Q: Let's start with the sequences. What is the target, and what is the starting binder?

A: The target is the (S)-ureidoglycine aminohydrolase cupin domain-containing protein from Chromatiaceae; the stretch shown may be only one domain of it.

Target sequence: MSDLEIRCEHKPSPAKLDVMGVYDWPIWKKEPSTFSWRYDQTETCYVLRGRFRVTPEGGEPQAFGRGDLITFPAGLSCTWEIIEAVEKHYDFA

The binder is a nanobody, numbered by simple counting along the chain shown, not by an antibody scheme.

Starting binder sequence: QVQLQESGGGLVQPGGSLRLSCAASGSTSSIWLMGWYRQPPGKQREWVATINDEGETYYADSVKGRFAISRDNAKNTVYLQMNDLKPEDTAVYYCNAIAEGSQSWGQGTQVTVSS

Q: Which part of the target does it face, and how do we know?

A: Mostly a strand surface: target I27, W28, K29 and K30, then F35, S36, W37 and R38, with Y90 and F92 alongside. Loop residues W25, P26, E31, D40 and Q41 and helix residue D24 edge the site. It mixes aromatic rings with positive charge. Structures and binding changes alike are computed by a model that scores predicted interfaces; nothing here is measured.

Q: Position 52 is in CDR2 of the binder. Does N52D leave binding unchanged?

A: Yes, it is predicted to stay about the same, so the starting design remains the running best. N52 has no steady contact with the target, and neither does D52. Binder L33 gains packing on target W28, but that brings no clear predicted benefit.

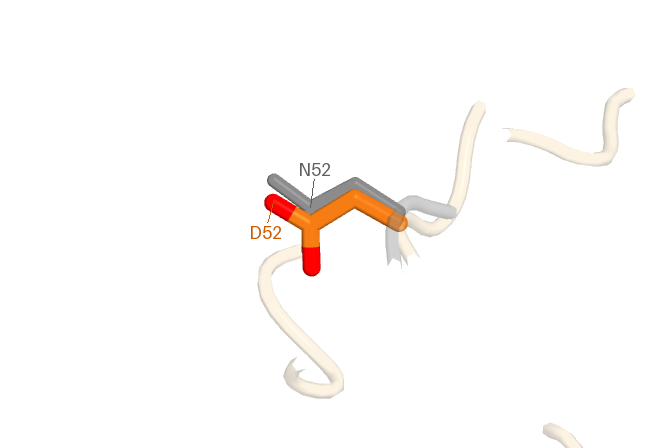
Binder N52D in close-up, old side chain gray and new one orange, with no target residue near enough to be drawn. In every panel, a dashed line is a polar contact in that particular model; a bond that most other predictions lack is treated as absent in the text.

Q: Next, four swaps together: W32→N in CDR1, E56→D in CDR2, and I98→L and S102→G in CDR3. Predict the outcome on complex formation with the target.

A: Complex formation is predicted to be favoured, and all four swaps carry forward. W32 packs on target W28, K30, F35 and W37; N32 gives up most of that but hydrogen-bonds to W28 and to the backbone of K29. D56 keeps E56's salt bridge with K29, and L98 adds F92 to the W37 and Y90 packing. Position 102 only grazes the target either way. Binder E54 also gains a salt bridge with K29. The swaps came together, so none can claim the gain.

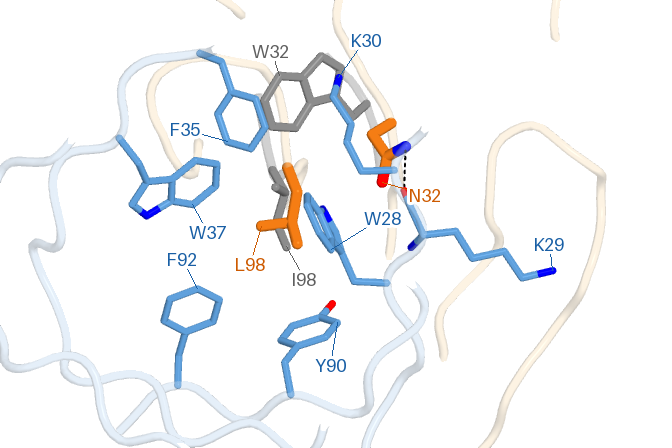
Binder W32N and I98L in close-up, beside target W28, K29, K30, F35, W37, Y90 and F92.

Q: Now E54→S in CDR2 with G101→E, G102→W and Q103→N in CDR3. Is that set something I'd regret ordering, binding-wise?

A: Probably; binding is predicted to get far worse, and the running best stands. Before the swaps, E54 bridges to target K29, G101 pairs backbone to backbone with S36, and Q103 hydrogen-bonds to Q41 and packs on F92. Afterwards the model finds no placement it trusts, so the new contacts can't be read. Serine has no charge to offer K29, which may contribute, but the four effects can't be separated.

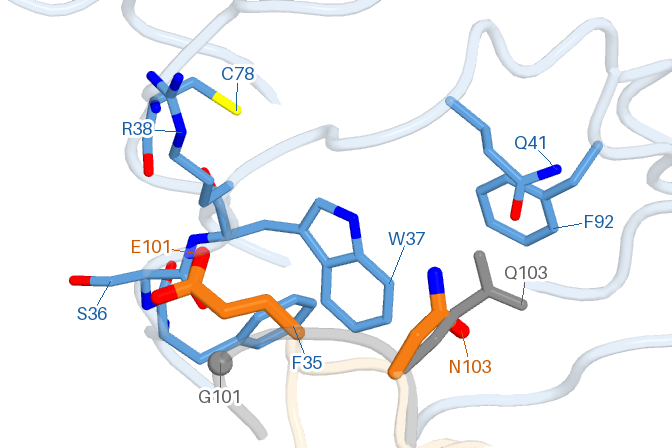
Binder G101E and Q103N laid onto the earlier pose, near target F35, S36, W37, R38, Q41, C78 and F92.

Q: A single CDR3 swap: does E100→T leave binding unchanged?

A: No, binding is predicted to go down by a large margin, and the swap is dropped. E100 forms a salt bridge with target K30 and packs on F35. Threonine is shorter and uncharged, so losing the bridge is a likely reason, though the model gives no dependable pose for T100.

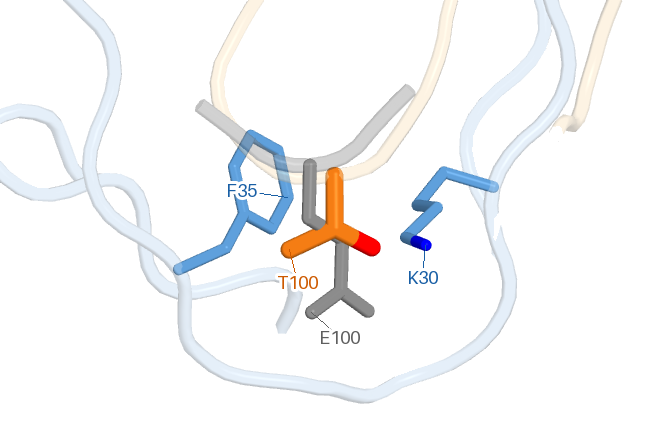
Binder E100T laid onto the earlier pose, beside target K30 and F35.

Q: Predict the outcome of L98→F, also in CDR3, on complex formation with the target.

A: Complex formation is predicted to be strongly disfavoured, so L98 stays. Leucine packs on target W37, Y90 and F92. Phenylalanine is greasy too, but larger, and perhaps too big for this spot; no reliable pose emerges to confirm it.

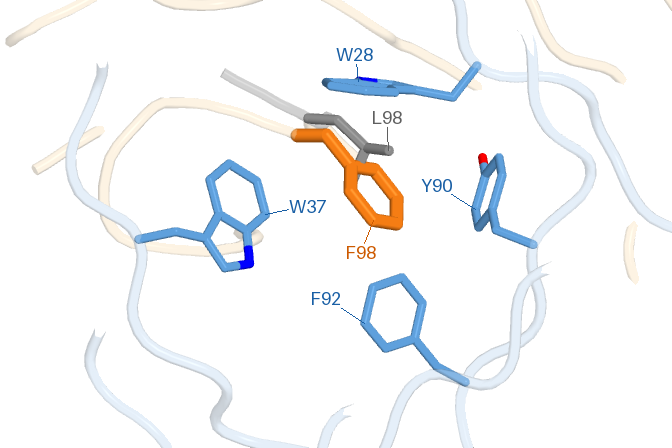
Binder L98F in close-up, with target W28, W37, Y90 and F92.

Q: Back to CDR2, this time on the current running best: is N52→D something I'd regret ordering, binding-wise?

A: No, it is predicted to improve binding by a large margin, and it becomes part of the running best. N52 only grazes target K29, whereas D52 forms a salt bridge with it, and binder Y58 gains a hydrogen bond to the same lysine. Opposite charges plausibly explain the gain, which outweighs the loss of T50's packing on P26. On the starting design, the same swap never reached K29.

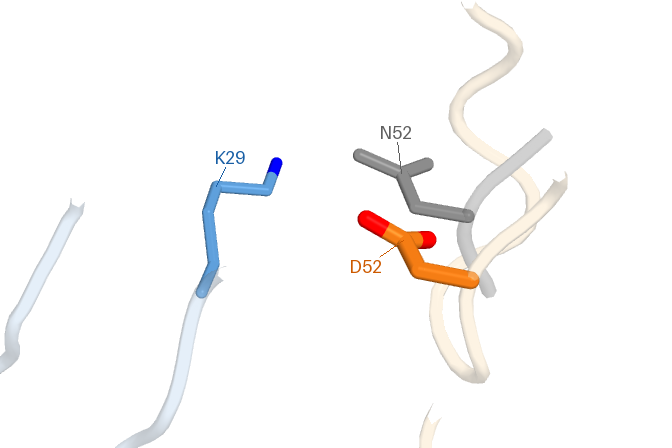
Binder N52D in close-up, with target K29.

Q: Does the set Y58→W in CDR2, with A99→V, G102→Y and Q103→L in CDR3, leave binding unchanged?

A: No, binding is predicted to go down sharply, and none of the four is kept. Y58 packs on target I27 and hydrogen-bonds to K29; W58 instead packs on K11, S13 and P14, because the whole binder settles elsewhere. Q103 had hydrogen bonds to D40 and Q41 and packing on F92, while L103 lands on Y23. V99 and Y102 hold nothing steadily. This set alone doesn't show which swap moves the binder.

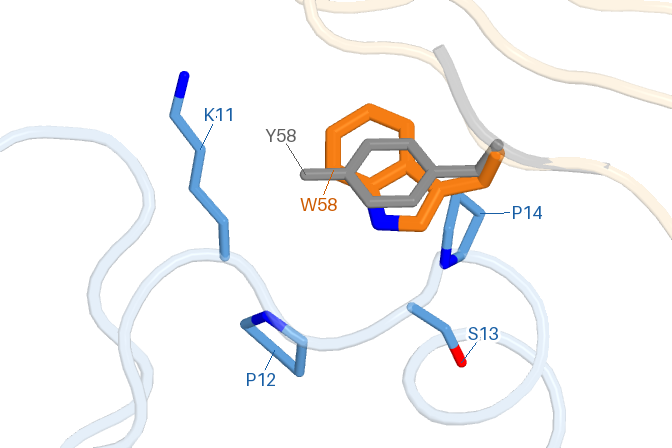
Binder Y58W in the shifted pose, with the old binder laid over it, near target K11, P12, S13 and P14.

Q: Predict the outcome of L33→W, in CDR1, on complex formation with the target.

A: Complex formation is predicted to be strongly disfavoured; L33 remains. It packs on target W28 and Y90. Tryptophan could in principle stack on those rings, but it is much bulkier, and crowding is a reasonable guess. The model offers no trustworthy pose to test that.

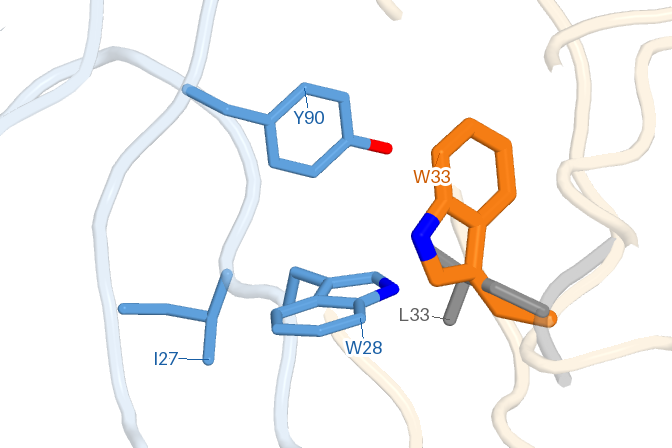
Binder L33W laid onto the earlier pose, near target I27, W28 and Y90.

Q: Take Y58→W by itself. Is it something I'd regret ordering, binding-wise?

A: Probably; binding is predicted to get far worse, and Y58 stays. The contacts with target I27 and K29 again give way to packing on K11, S13 and P14 in a different pose. So this swap alone is enough to shift the predicted binder. Tryptophan's extra size may be why.

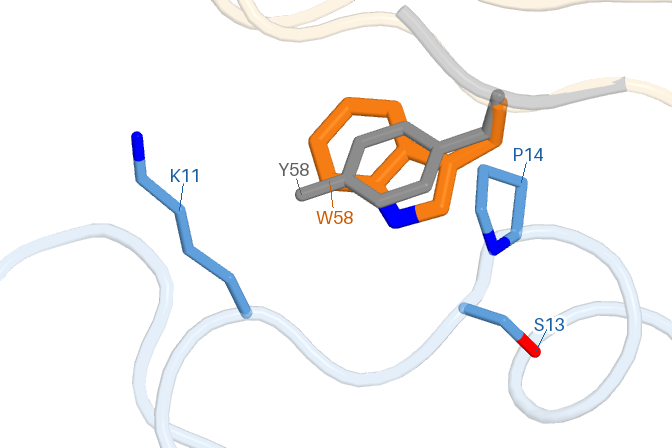
Binder Y58W alone in its shifted pose, with the old binder laid over it, near target K11, S13 and P14.

Q: Does N32→E in CDR1, with L98→I and Q103→E in CDR3, leave binding unchanged?

A: No, binding is predicted to go down by a wide margin, and the running best holds. N32 hydrogen-bonds to target W28 and the K29 backbone, L98 packs on W37, Y90 and F92, and Q103 hydrogen-bonds to D40 and Q41. E103 would put a negative charge near D40, a possible source of repulsion. With no dependable pose and three swaps at once, the blame stays shared.

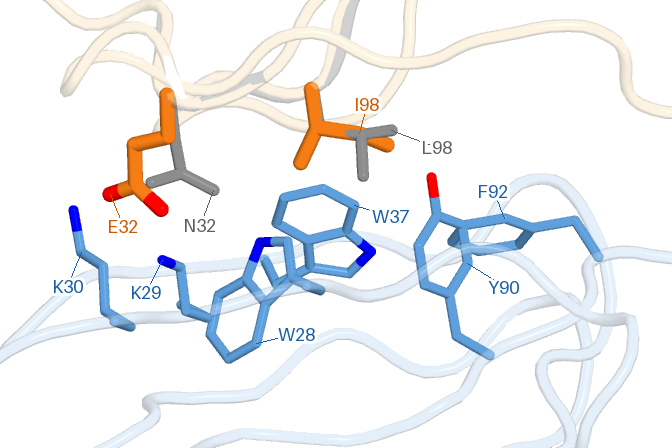
Binder N32E and L98I laid onto the earlier pose, near target W28, K29, K30, W37, Y90 and F92.

Q: Predict the outcome of N32→Y alone on complex formation with the target.

A: Complex formation is predicted to be strongly disfavoured, and N32 stays. The swap replaces a small polar side chain, bonded to target W28 and the K29 backbone, with a large ring. Size may matter, yet the starting design carried W32 here, so bulk alone isn't a full explanation. The pose is too uncertain to say more.

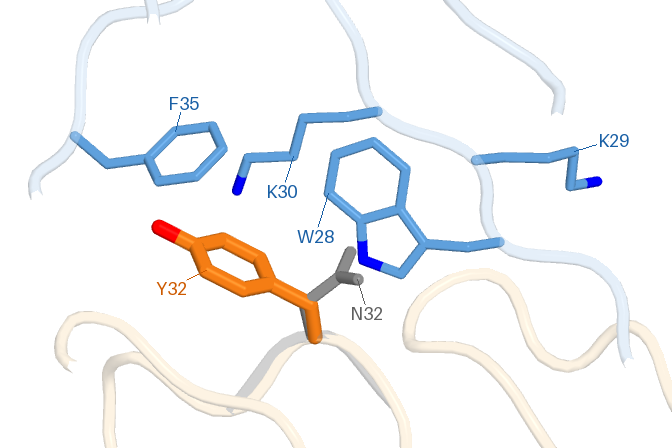
Binder N32Y laid onto the earlier pose, near target W28, K29, K30 and F35.

Q: Is L33→I in CDR1, with T50→S at the CDR2 position and G102→Q in CDR3, something I'd regret ordering, binding-wise?

A: Probably; binding is predicted to get far worse, so all three are dropped. I33 keeps the packing on target Y90 but loses W28. S50 and Q102 make only glancing contacts, as T50 and G102 did. N32, though unchanged, loses its hydrogen bonds to W28 and the K29 backbone, which may account for part of the drop. No single swap can be blamed.

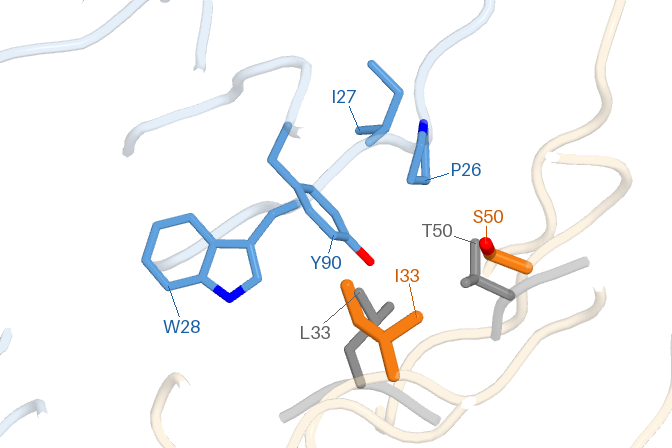
Binder L33I and T50S in close-up, with target P26, I27, W28 and Y90.

Q: Does D56→I in CDR2, with L98→N, A99→G and G102→S in CDR3, leave binding unchanged?

A: No, binding is predicted to go down heavily, and the running best is untouched. D56 has a salt bridge with target K29 that uncharged isoleucine can't make, and L98's greasy packing on W37, Y90 and F92 suits polar asparagine poorly. Those are likely contributors, but the set has no reliable pose, and A99 and G102 change too.

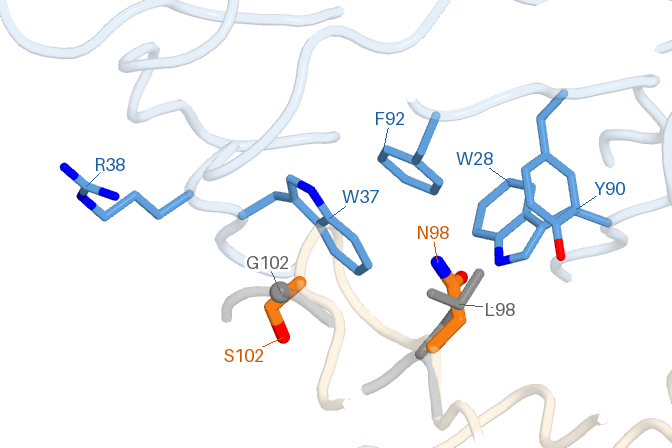
Binder L98N and G102S laid onto the earlier pose, near target W28, W37, R38, Y90 and F92.

Q: Predict the outcome of Y58→L in CDR2, with L98→I and G102→D in CDR3, on complex formation with the target.

A: Complex formation is predicted to be strongly disfavoured, and nothing carries forward. Leucine can't replace Y58's hydrogen bond to target K29, a plausible part of the loss. I98 and D102 can't be judged separately, since the model fails to place this variant dependably.

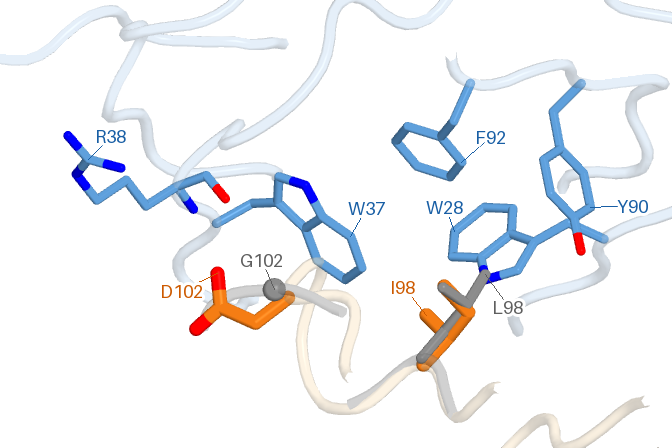
Binder L98I and G102D laid onto the earlier pose, near target W28, W37, R38, Y90 and F92.

Q: Is G102→T alone, in CDR3, something I'd regret ordering, binding-wise?

A: Probably; binding is predicted to get far worse, and G102 stays. Glycine only brushes target W37 and R38, so the contacts don't explain so large a drop. Threonine's added side chain may fit badly, but no trusted pose shows it.

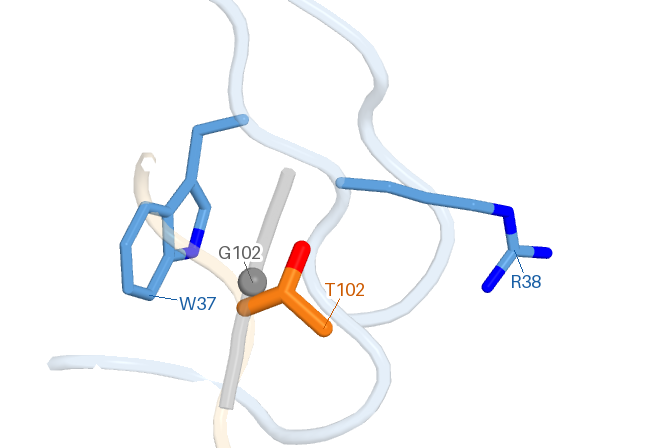
Binder G102T laid onto the earlier pose, near target W37 and R38.

Q: Does L33→Q in CDR1, with T57→I in CDR2 and A99→F in CDR3, leave binding unchanged?

A: No, binding is predicted to go up, and all three swaps join the running best. Q33 gives up packing on target W28 but hydrogen-bonds to Y90 and the I27 backbone, while still packing on Y90. I57 has no steady contact, and F99 only skims W37, as A99 did. Binder E100 now shows its salt bridge with K30. Q33's polar side chain plausibly helps, but the shares can't be split.

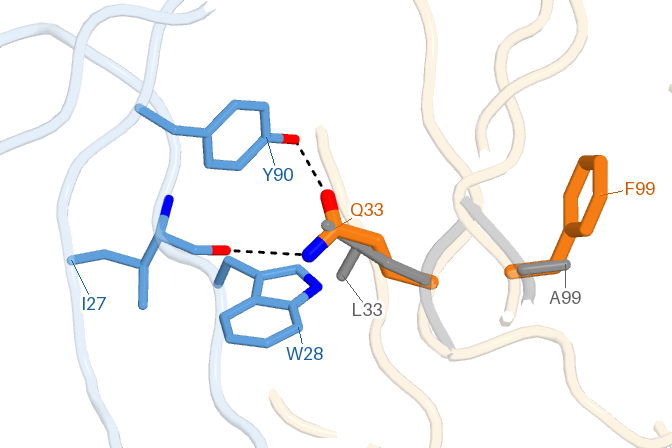
Binder L33Q and A99F in close-up, with target I27, W28 and Y90.

Q: Where does that leave the overall best?

A: It is this last design, predicted to bind far better than the start. It carries W32N, L33Q, N52D, E56D, T57I, I98L, A99F and S102G.

Final binder sequence: QVQLQESGGGLVQPGGSLRLSCAASGSTSSINQMGWYRQPPGKQREWVATIDDEGDIYYADSVKGRFAISRDNAKNTVYLQMNDLKPEDTAVYYCNALFEGGQSWGQGTQVTVSS

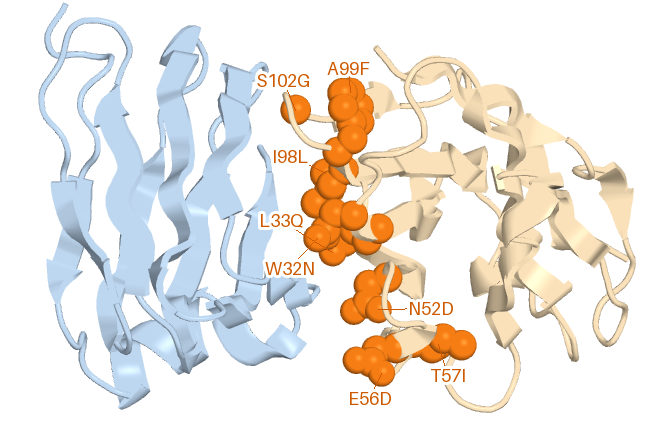
The whole final complex, target pale blue and binder pale orange, with side chains that differ from the start as orange spheres.

Q: So what does this target want from a binder?

A: The predictions favor negative charge facing the lysines. D52, E54 and D56 all bridge to target K29, and E100 bridges to K30. Losing E100 alone is costly; D52 helps greatly, but only in a background where it reaches K29.

Y58 should stay tyrosine, which both packs on I27 and hydrogen-bonds to K29; tryptophan there moves the binder away. Position 98 favors leucine against W37, Y90 and F92. Phenylalanine fails alone, while isoleucine and asparagine fail only in mixed sets, so their verdicts are less certain.

In CDR1, N32 suits W28 and the K29 backbone, and tyrosine is a poor replacement. Position 33 does well with glutamine, whose gain came in a group; tryptophan is best avoided. G102 is best left without a side chain, at least in the improved background, since the start tolerated serine. G101's backbone pairing with S36 and R38, and Q103's bonds to D40 and Q41, look worth keeping, though both were changed only alongside other swaps.

Above all, avoid bulky rings at 33, 58 and 98, and avoid stripping the charge from 100.